Q: An arginine on one strand of the target meets the backbone of an antibody loop. The target is a KEOPS complex subunit from Candidatus Thermoplasmatota, possibly a single domain, and the binder is an Fv, numbered sequentially along each chain.

Target: MRSAVIEIEFEERKDLDIIFRSVKPEVEKEIPKTKVSIEKIDNKMMILRIESKDTSSLRAACNSFLRWIETARSVKEVIEVEDN

Starting design: VH: DVQLQESGPSLVKPSQTLSLTCSVTGDSIDDDQLSWIRKFPGNRLEYMGYVYSPYDNDYNPSLKSRISITRDTSKNQYYLDLNSVTTEDTATYYCANESNGYWGQGTLVTVSA VL: DIVLTQSPATLSVTPGNSVSLSCRASQSISSLLHWYQQKSHESPRLLIKAASRLVSGIPSRFSGSGSGTDFTLSINSVETEDFGMYFCQQILGFNKTFGGGTKLEIK

Predicted complex (target, then binder):
Amino acid sequence: MRSAVIEIEFEERKDLDIIFRSVKPEVEKEIPKTKVSIEKIDNKMMILRIESKDTSSLRAACNSFLRWIETARSVKEVIEVEDN
Amino acid sequence: DVQLQESGPSLVKPSQTLSLTCSVTGDSIDDDQLSWIRKFPGNRLEYMGYVYSPYDNDYNPSLKSRISITRDTSKNQYYLDLNSVTTEDTATYYCANESNGYWGQGTLVTVSA
Amino acid sequence: DIVLTQSPATLSVTPGNSVSLSCRASQSISSLLHWYQQKSHESPRLLIKAASRLVSGIPSRFSGSGSGTDFTLSINSVETEDFGMYFCQQILGFNKTFGGGTKLEIK
């Protein structure tokens, strides 16, 4: 078993909430050979726990979730500018 | 305004299944992660496991063969089933919301012949 | 499993003095440690999140520090209401283990 924990600190609670809500559904899906947990702490930190059977599955899962997090941040920024 | 309350039998015989309910009032449990923790005589705390969804849950390895933690979002309830209990399972059982750190009042369960 | 070792097991203190409680992890857990207080006949109460983040409503005389494997809960000017058990909990892994506790009692 191989594991990783990804800690992400946010300056704004609203950004944390937006990203958490965007990523949580992906955690709730069945992922072969992989277990994932996501948690918010103190409205400022998000913790993503990933445990996989082997290194390649772990790396794939980490990359997938980091990409989802980056995509959610980009969409949020565009929406805020257009609502101005 | 969120409250947690454990309920269930206070006495269970060895080899039986210990079944407890955690009832949540205030908010819906759809987005909350709940854990069960027990406190043995002598003030030792043991994390038993948590549940969020069918694919986001885990159990203490020492209990994995005989524990089940489930939820029913329509009733705002969580459940603990611990199979094949022995006197070593005598403890105060707590449910806790991991999102906000609130714990129930605890319920003492004694396992005795 | 990640083992948390709390020391001392019992700490006797006169109200008004300051104390420090230790929690040591068997491996690095970054800053992913919670501190709880449990008074007699009460449920545990969360004091500190993620090593150093004071929970809203907890008196500012409580503070937490440390990262990696060594963590400290400090109580400045202990009050009579502070006596009881203190537990640390690591939240790095899926199995969020607790320390054995430190009893804070009146000297």

How do they fit together?

A: That arginine, the target's Arg49, hydrogen-bonds to light-chain CDR3. The light chain lies mostly over the target's strands, while heavy-chain CDR2 reaches the helix carrying Lys24 and Glu28. All structures and outcomes here are predictions, with no measured affinity behind them.

Q: In the first round, does threonine in place of light-chain Ile91 give better affinity than the starting design has?

A: No, poorer predicted affinity. This CDR3 position keeps its backbone hydrogen bond to the target's Arg49, but the pose shifts. Heavy-chain Tyr52 and Tyr55 leave the target's Glu28, while heavy-chain Asp31 finds its Arg21. The smaller, more polar side chain may seat the loop less well.

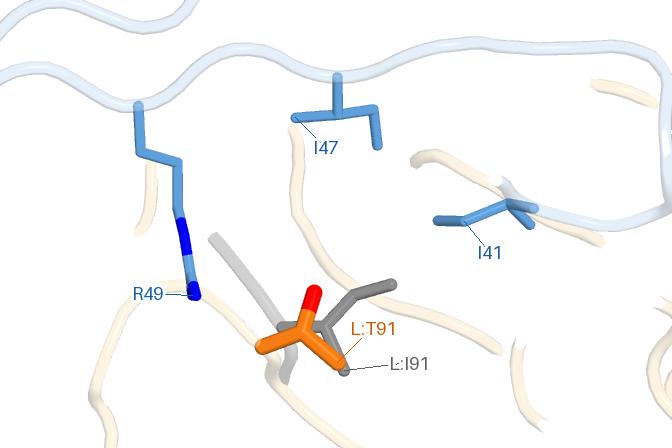
Threonine in place of light-chain Ile91 near the target's Ile41, Ile47 and Arg49, with the old side chain gray, the new one orange and target residues blue. Only one of the repeated predictions is pictured each time, with dashes for its possible hydrogen bonds; a bond that most other predictions lack is treated as absent in the text.

Q: Take histidine in place of heavy-chain Tyr50, asparagine in place of heavy-chain Tyr55 and proline in place of light-chain Lys96. This variant and the starting design bind about equally: true or false?

A: False; it is predicted to bind far worse, and cannot be placed reliably. Tyr50 only grazes the target's Ser37, but Tyr55 covers its Glu28, Lys29 and Glu30, and Lys96 forms a salt bridge with its Glu39. Losing ring surface and a charge pair could both hurt, though no single swap can be blamed.

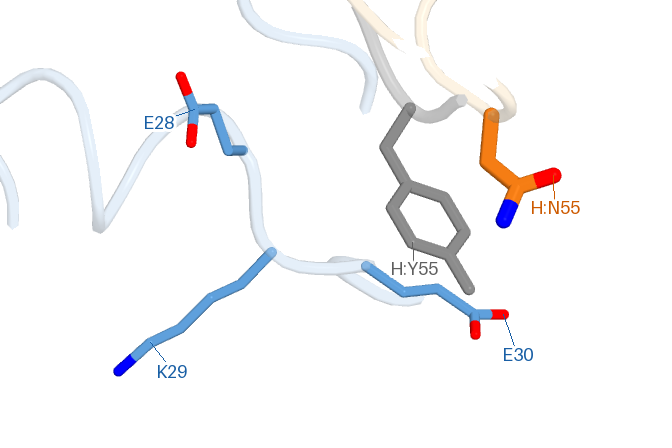
Asparagine in place of heavy-chain Tyr55, laid onto the earlier pose beside the target's Glu28, Lys29 and Glu30.

Q: Is lysine in place of heavy-chain Asn57 an upgrade?

A: Yes, a predicted upgrade, and it becomes the best design so far. The CDR2 asparagine just brushes the target's Lys35, and the lysine makes no lasting contact, so local contacts don't explain the gain. Elsewhere, light-chain Arg53 takes over the salt bridge to the target's Asp42 from light-chain Lys49 and settles against the target's Met45.

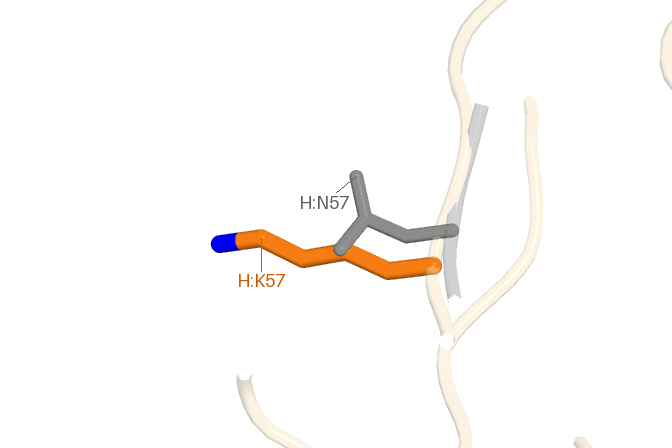
Lysine in place of heavy-chain Asn57, with no target residue close enough to draw.

Q: Does glutamate in place of heavy-chain Asp30 improve binding?

A: No, predicted binding stays about the same, so the aspartate remains. Its salt bridge from CDR1 to the target's Lys40 disappears, while heavy-chain Tyr50 gains a hydrogen bond to the target's Ser37. That bridge seems dispensable, or its loss is offset.

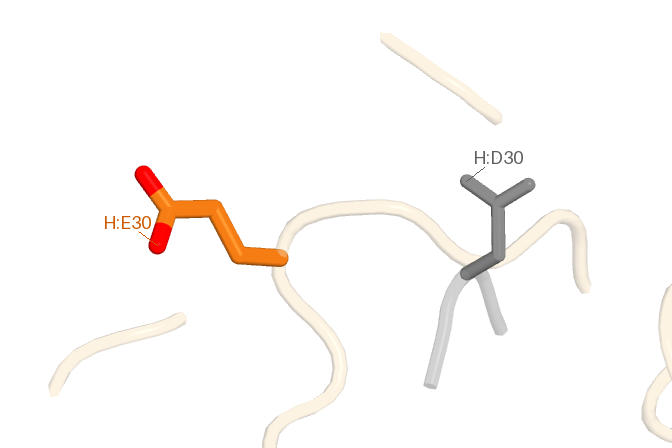
Glutamate in place of heavy-chain Asp30, with the old binder laid onto the new pose and no target residue near enough to draw.

Q: Verdict on alanine in place of heavy-chain Tyr52, asparagine in place of heavy-chain Ser53 and glutamate in place of light-chain Ile91?

A: Strongly detrimental in the prediction, with no dependable pose. Tyr52 rests against the target's Lys24 and Glu28, Ser53 skims that Glu28, and Ile91 touches the target's Ile41. Removing a ring and putting a charge beside a hydrophobic residue are both plausible costs, but this round cannot separate them.

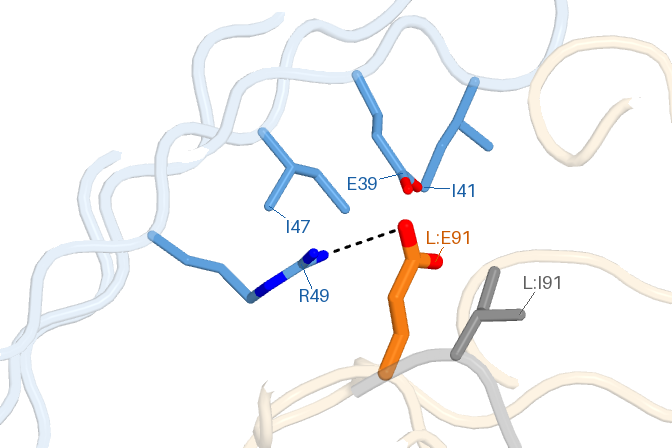
Glutamate in place of light-chain Ile91, near the target's Glu39, Ile41, Ile47 and Arg49.

Q: Lysine in place of light-chain Arg53: keep or toss?

A: Keep; predicted binding improves, and it joins heavy-chain Lys57 in the best design so far. The CDR2 arginine pairs with the target's Glu9 and Asp42 and touches Met45, whereas the lysine simply lies against Asp42. The benefit may arise across the interface: heavy-chain Asp31 gains salt bridges to the target's Lys24 and Lys40, and heavy-chain Gln33 bonds to the backbone of its Ile38, although heavy-chain Asp56 gives up Lys24.

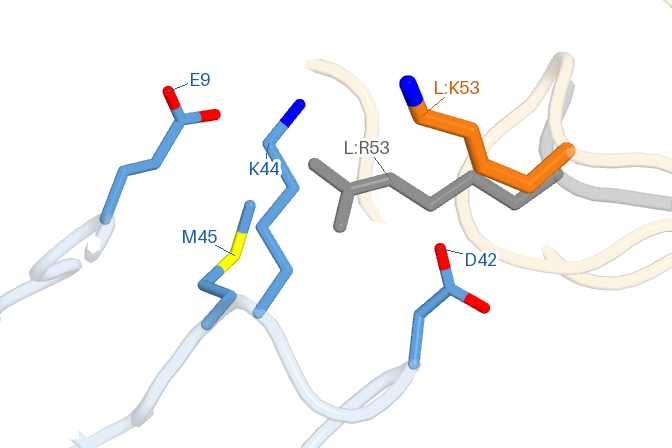
Lysine in place of light-chain Arg53, with the target's Glu9, Asp42, Lys44 and Met45.

Q: Does glycine in place of light-chain Phe94 give better affinity than the best design so far has?

A: No, far poorer predicted affinity, and the pose becomes uncertain. This CDR3 ring spans the target's strands, touching Lys35, Val36, Ser37, Arg49, Ile50 and Glu51. Glycine removes that whole surface and may also loosen the loop.

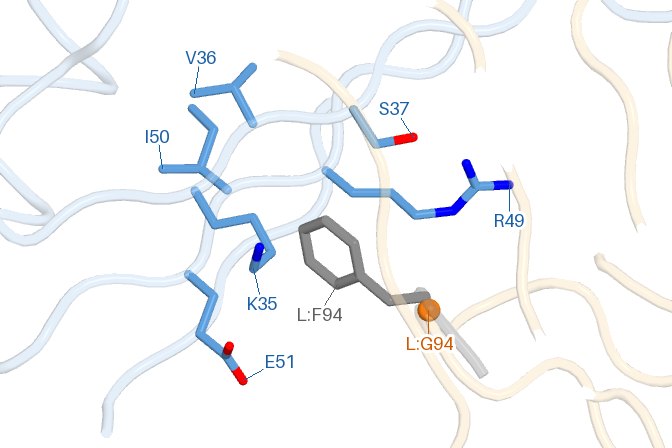
Glycine in place of light-chain Phe94, laid onto the earlier pose by the target's Lys35 to Ser37 and Arg49 to Glu51.

Q: With methionine in place of light-chain Gly93, binding matches the best design so far: true or false?

A: False; the variant is modelled to bind far worse. The glycine's backbone hydrogen bond to the target's Arg49 is lost, and methionine touches the target's Val81 instead. Heavy-chain Gln33 also loses its bonds to the target's Ser37 and Ile38. Probably a bulky side chain cannot fit here without displacing the binder.

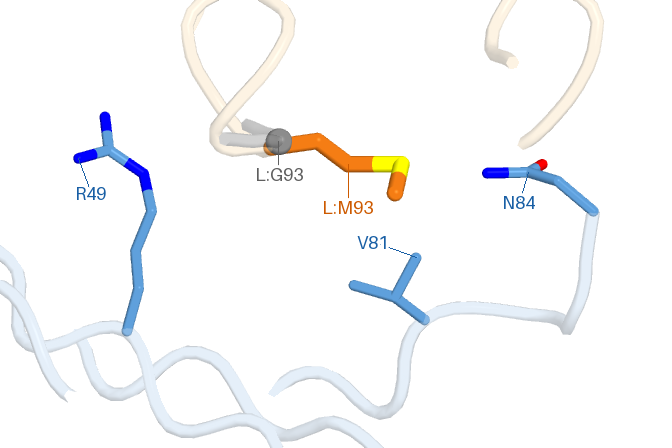
Methionine in place of light-chain Gly93, with the target's Arg49, Val81 and Asn84.

Q: Is glutamate in place of heavy-chain Gln33 an upgrade?

A: No, a large predicted downgrade. The CDR1 glutamine hydrogen-bonds to the target's Ser37 and Ile38 backbone while lying against its Glu39. Glutamate has nearly the same shape, but lacks the amide's hydrogen-bond donor and brings negative charge close to Glu39. Repulsion and the lost bonds likely both contribute.

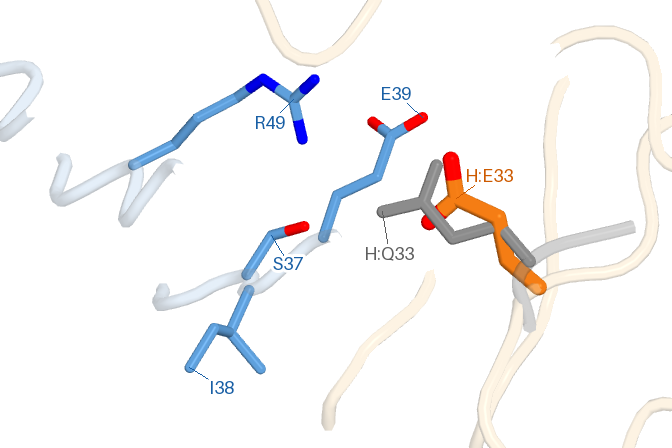
Glutamate in place of heavy-chain Gln33, with the target's Ser37, Ile38, Glu39 and Arg49.

Q: Does glutamate in place of heavy-chain Tyr50 make the binder bind better?

A: No, it is expected to bind far worse. The CDR2 tyrosine hydrogen-bonds to the target's Ser37, while glutamate finds no stable partner. Heavy-chain Gln33 loses Ser37 too, and heavy-chain Asp31 parts from the target's Lys24 and Lys40. The ring may therefore support neighbouring contacts as well as its own.

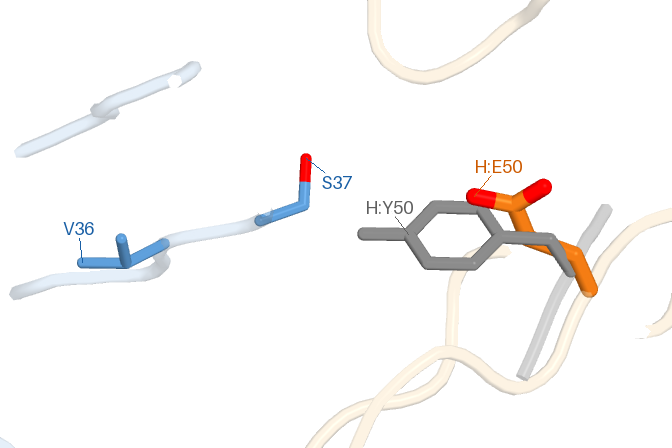
Glutamate in place of heavy-chain Tyr50, by the target's Val36 and Ser37.

Q: Verdict on arginine in place of heavy-chain Tyr50, with valine in place of both light-chain Leu32 and light-chain Ile91?

A: Heavily detrimental by prediction, with no trustworthy pose. Tyr50 bonds to the target's Ser37, Leu32 meets its Glu7 and Ile47, and Ile91 meets its Ile41. The shorter valines may leave gaps, and arginine may fit poorly, but their shares are unknown.

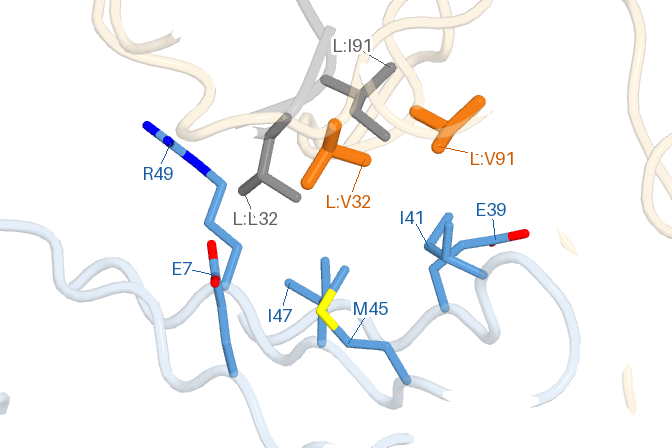
Valine in place of light-chain Leu32 and Ile91, near the target's Glu7, Ile41, Ile47 and Arg49.

Q: Methionine in place of light-chain Leu92: keep or toss?

A: Either; predicted binding is about unchanged, and leucine stays. Both residues touch the target's Val5 and hold the backbone hydrogen bond to its Arg49, suggesting that another sizeable hydrophobic side chain serves equally well.

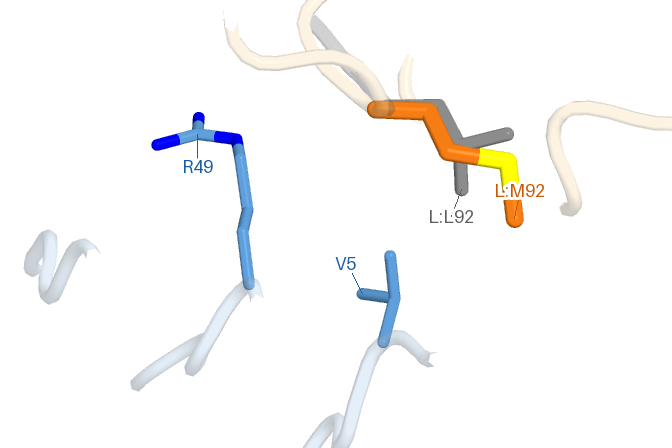
Methionine in place of light-chain Leu92, with the target's Val5 and Arg49.

Q: Does serine in place of light-chain Leu32 give better affinity than the best design so far has?

A: No, much poorer computed affinity. The CDR1 leucine sits against the target's Glu7 and Ile47. Serine gains a hydrogen bond to Glu7 but abandons Ile47, and an exposed polar bond seems a poor exchange for covering a hydrophobic patch.

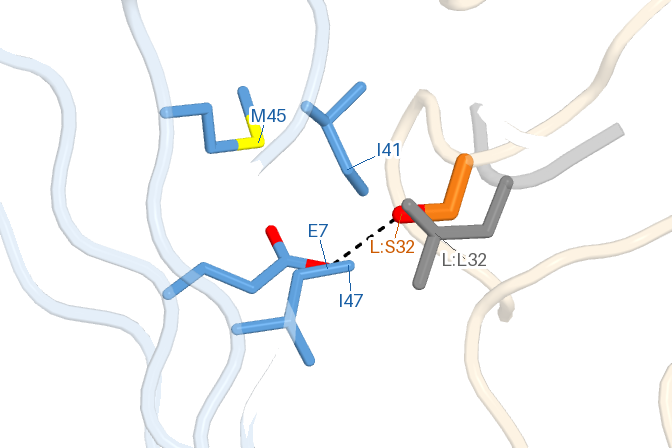
Serine in place of light-chain Leu32, with the target's Glu7, Ile41, Met45 and Ile47.

Q: Take phenylalanine in place of heavy-chain Tyr52, tyrosine in place of light-chain Leu92 and histidine in place of light-chain Asn95. Binding about equals the best design so far: true or false?

A: False; the variant is predicted to bind better, and all these swaps carry forward. Without its hydroxyl, the heavy-chain ring leaves the target's Glu28, keeps Lys24 and reaches the hydrophobic Phe20 and Ile38. Tyr92 retains leucine's contacts with the target's Val5 and Arg49, and position 95 has no persistent contact either way. The new hydrophobic contacts are a tempting explanation, but no swap is isolated.

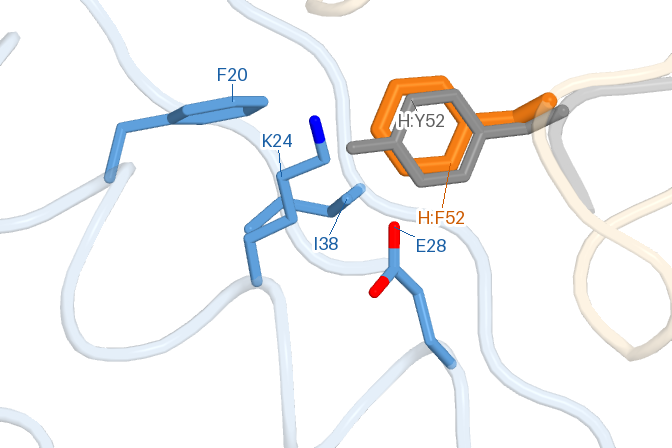
Phenylalanine in place of heavy-chain Tyr52, with the target's Phe20, Lys24, Glu28 and Ile38.

Q: Is histidine in place of heavy-chain Ser99 an upgrade?

A: No, more of a predicted sidegrade, so serine stays. Both hydrogen-bond from CDR3 to the target's Glu39. Histidine also leans against that residue and the target's Ile41, but the added contact brings no evident benefit.

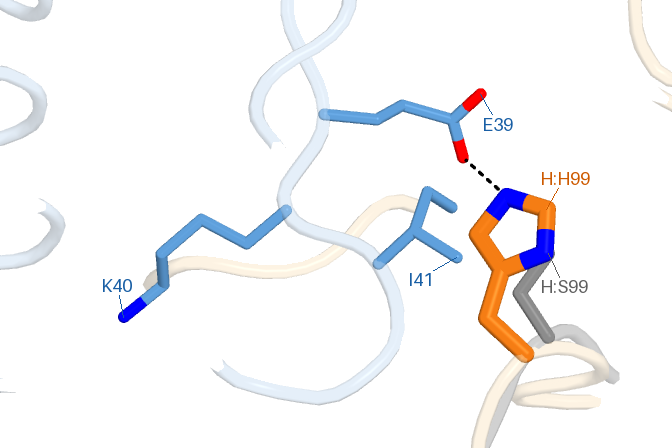
Histidine in place of heavy-chain Ser99, with the target's Glu39, Lys40 and Ile41.

Q: Does glycine in place of heavy-chain Asp31 improve binding?

A: No, modelled binding falls sharply. The CDR1 aspartate touches the target's Phe20 and forms salt bridges with its Arg21 and Lys24. Glycine offers only a backbone bond to the target's Lys40. Heavy-chain Gln33 and Tyr50 also lose the target's Ser37, suggesting that the acid anchors this side of the interface.

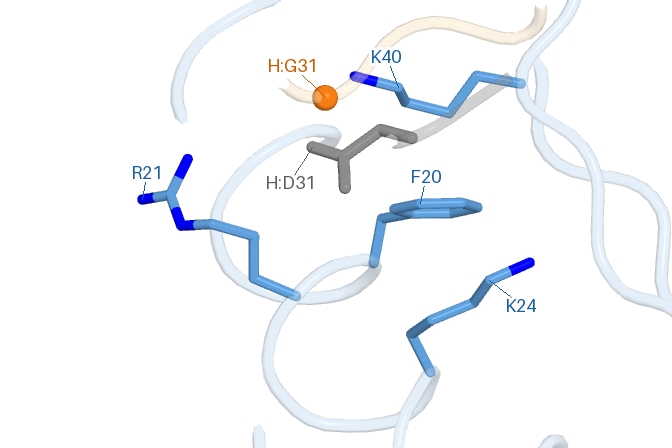
Glycine in place of heavy-chain Asp31, with the target's Phe20, Arg21, Lys24 and Lys40.

Q: Which design comes out best overall?

A: The one with heavy-chain Phe52 and Lys57 and light-chain Lys53, Tyr92 and His95. It is predicted to bind far better than the start, with a confidently modelled interface.

Final design: VH: DVQLQESGPSLVKPSQTLSLTCSVTGDSIDDDQLSWIRKFPGNRLEYMGYVFSPYDKDYNPSLKSRISITRDTSKNQYYLDLNSVTTEDTATYYCANESNGYWGQGTLVTVSA VL: DIVLTQSPATLSVTPGNSVSLSCRASQSISSLLHWYQQKSHESPRLLIKAASKLVSGIPSRFSGSGSGTDFTLSINSVETEDFGMYFCQQIYGFHKTFGGGTKLEIK

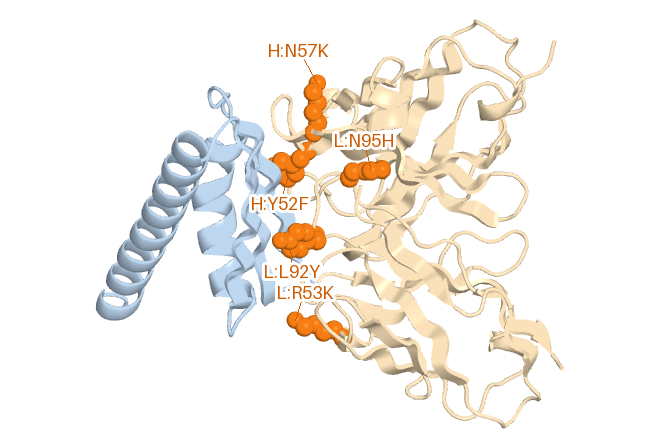
The final complex, with the target pale blue, the binder pale orange and side chains that differ from the start as orange spheres.

Q: What does this target want from a binder?

A: In the light chain, the predictions favor a CDR3 whose backbone meets the target's Arg49, with isoleucine at 91, glycine at 93 and a broad ring at 94. Position 92 accepts leucine, methionine or tyrosine against the target's Val5. Leucine at 32 suits the target's Ile47, and lysine is preferred to arginine at 53, near the target's Glu9 and Asp42.

In the heavy chain, they favor an acid at 31 facing the target's Arg21 and Lys24, and neutral hydrogen-bonding groups, Gln33 and Tyr50, at its Ser37. Phenylalanine at 52 fits beside the target's Phe20 and Ile38, though its own contribution is unproven, and lysine at 57 helps without steady contact.

They disfavor shrinking the hydrophobic side chains over the strands, adding bulk at light-chain 93, removing the acid at heavy-chain 31, and introducing one at heavy-chain 33 or 50.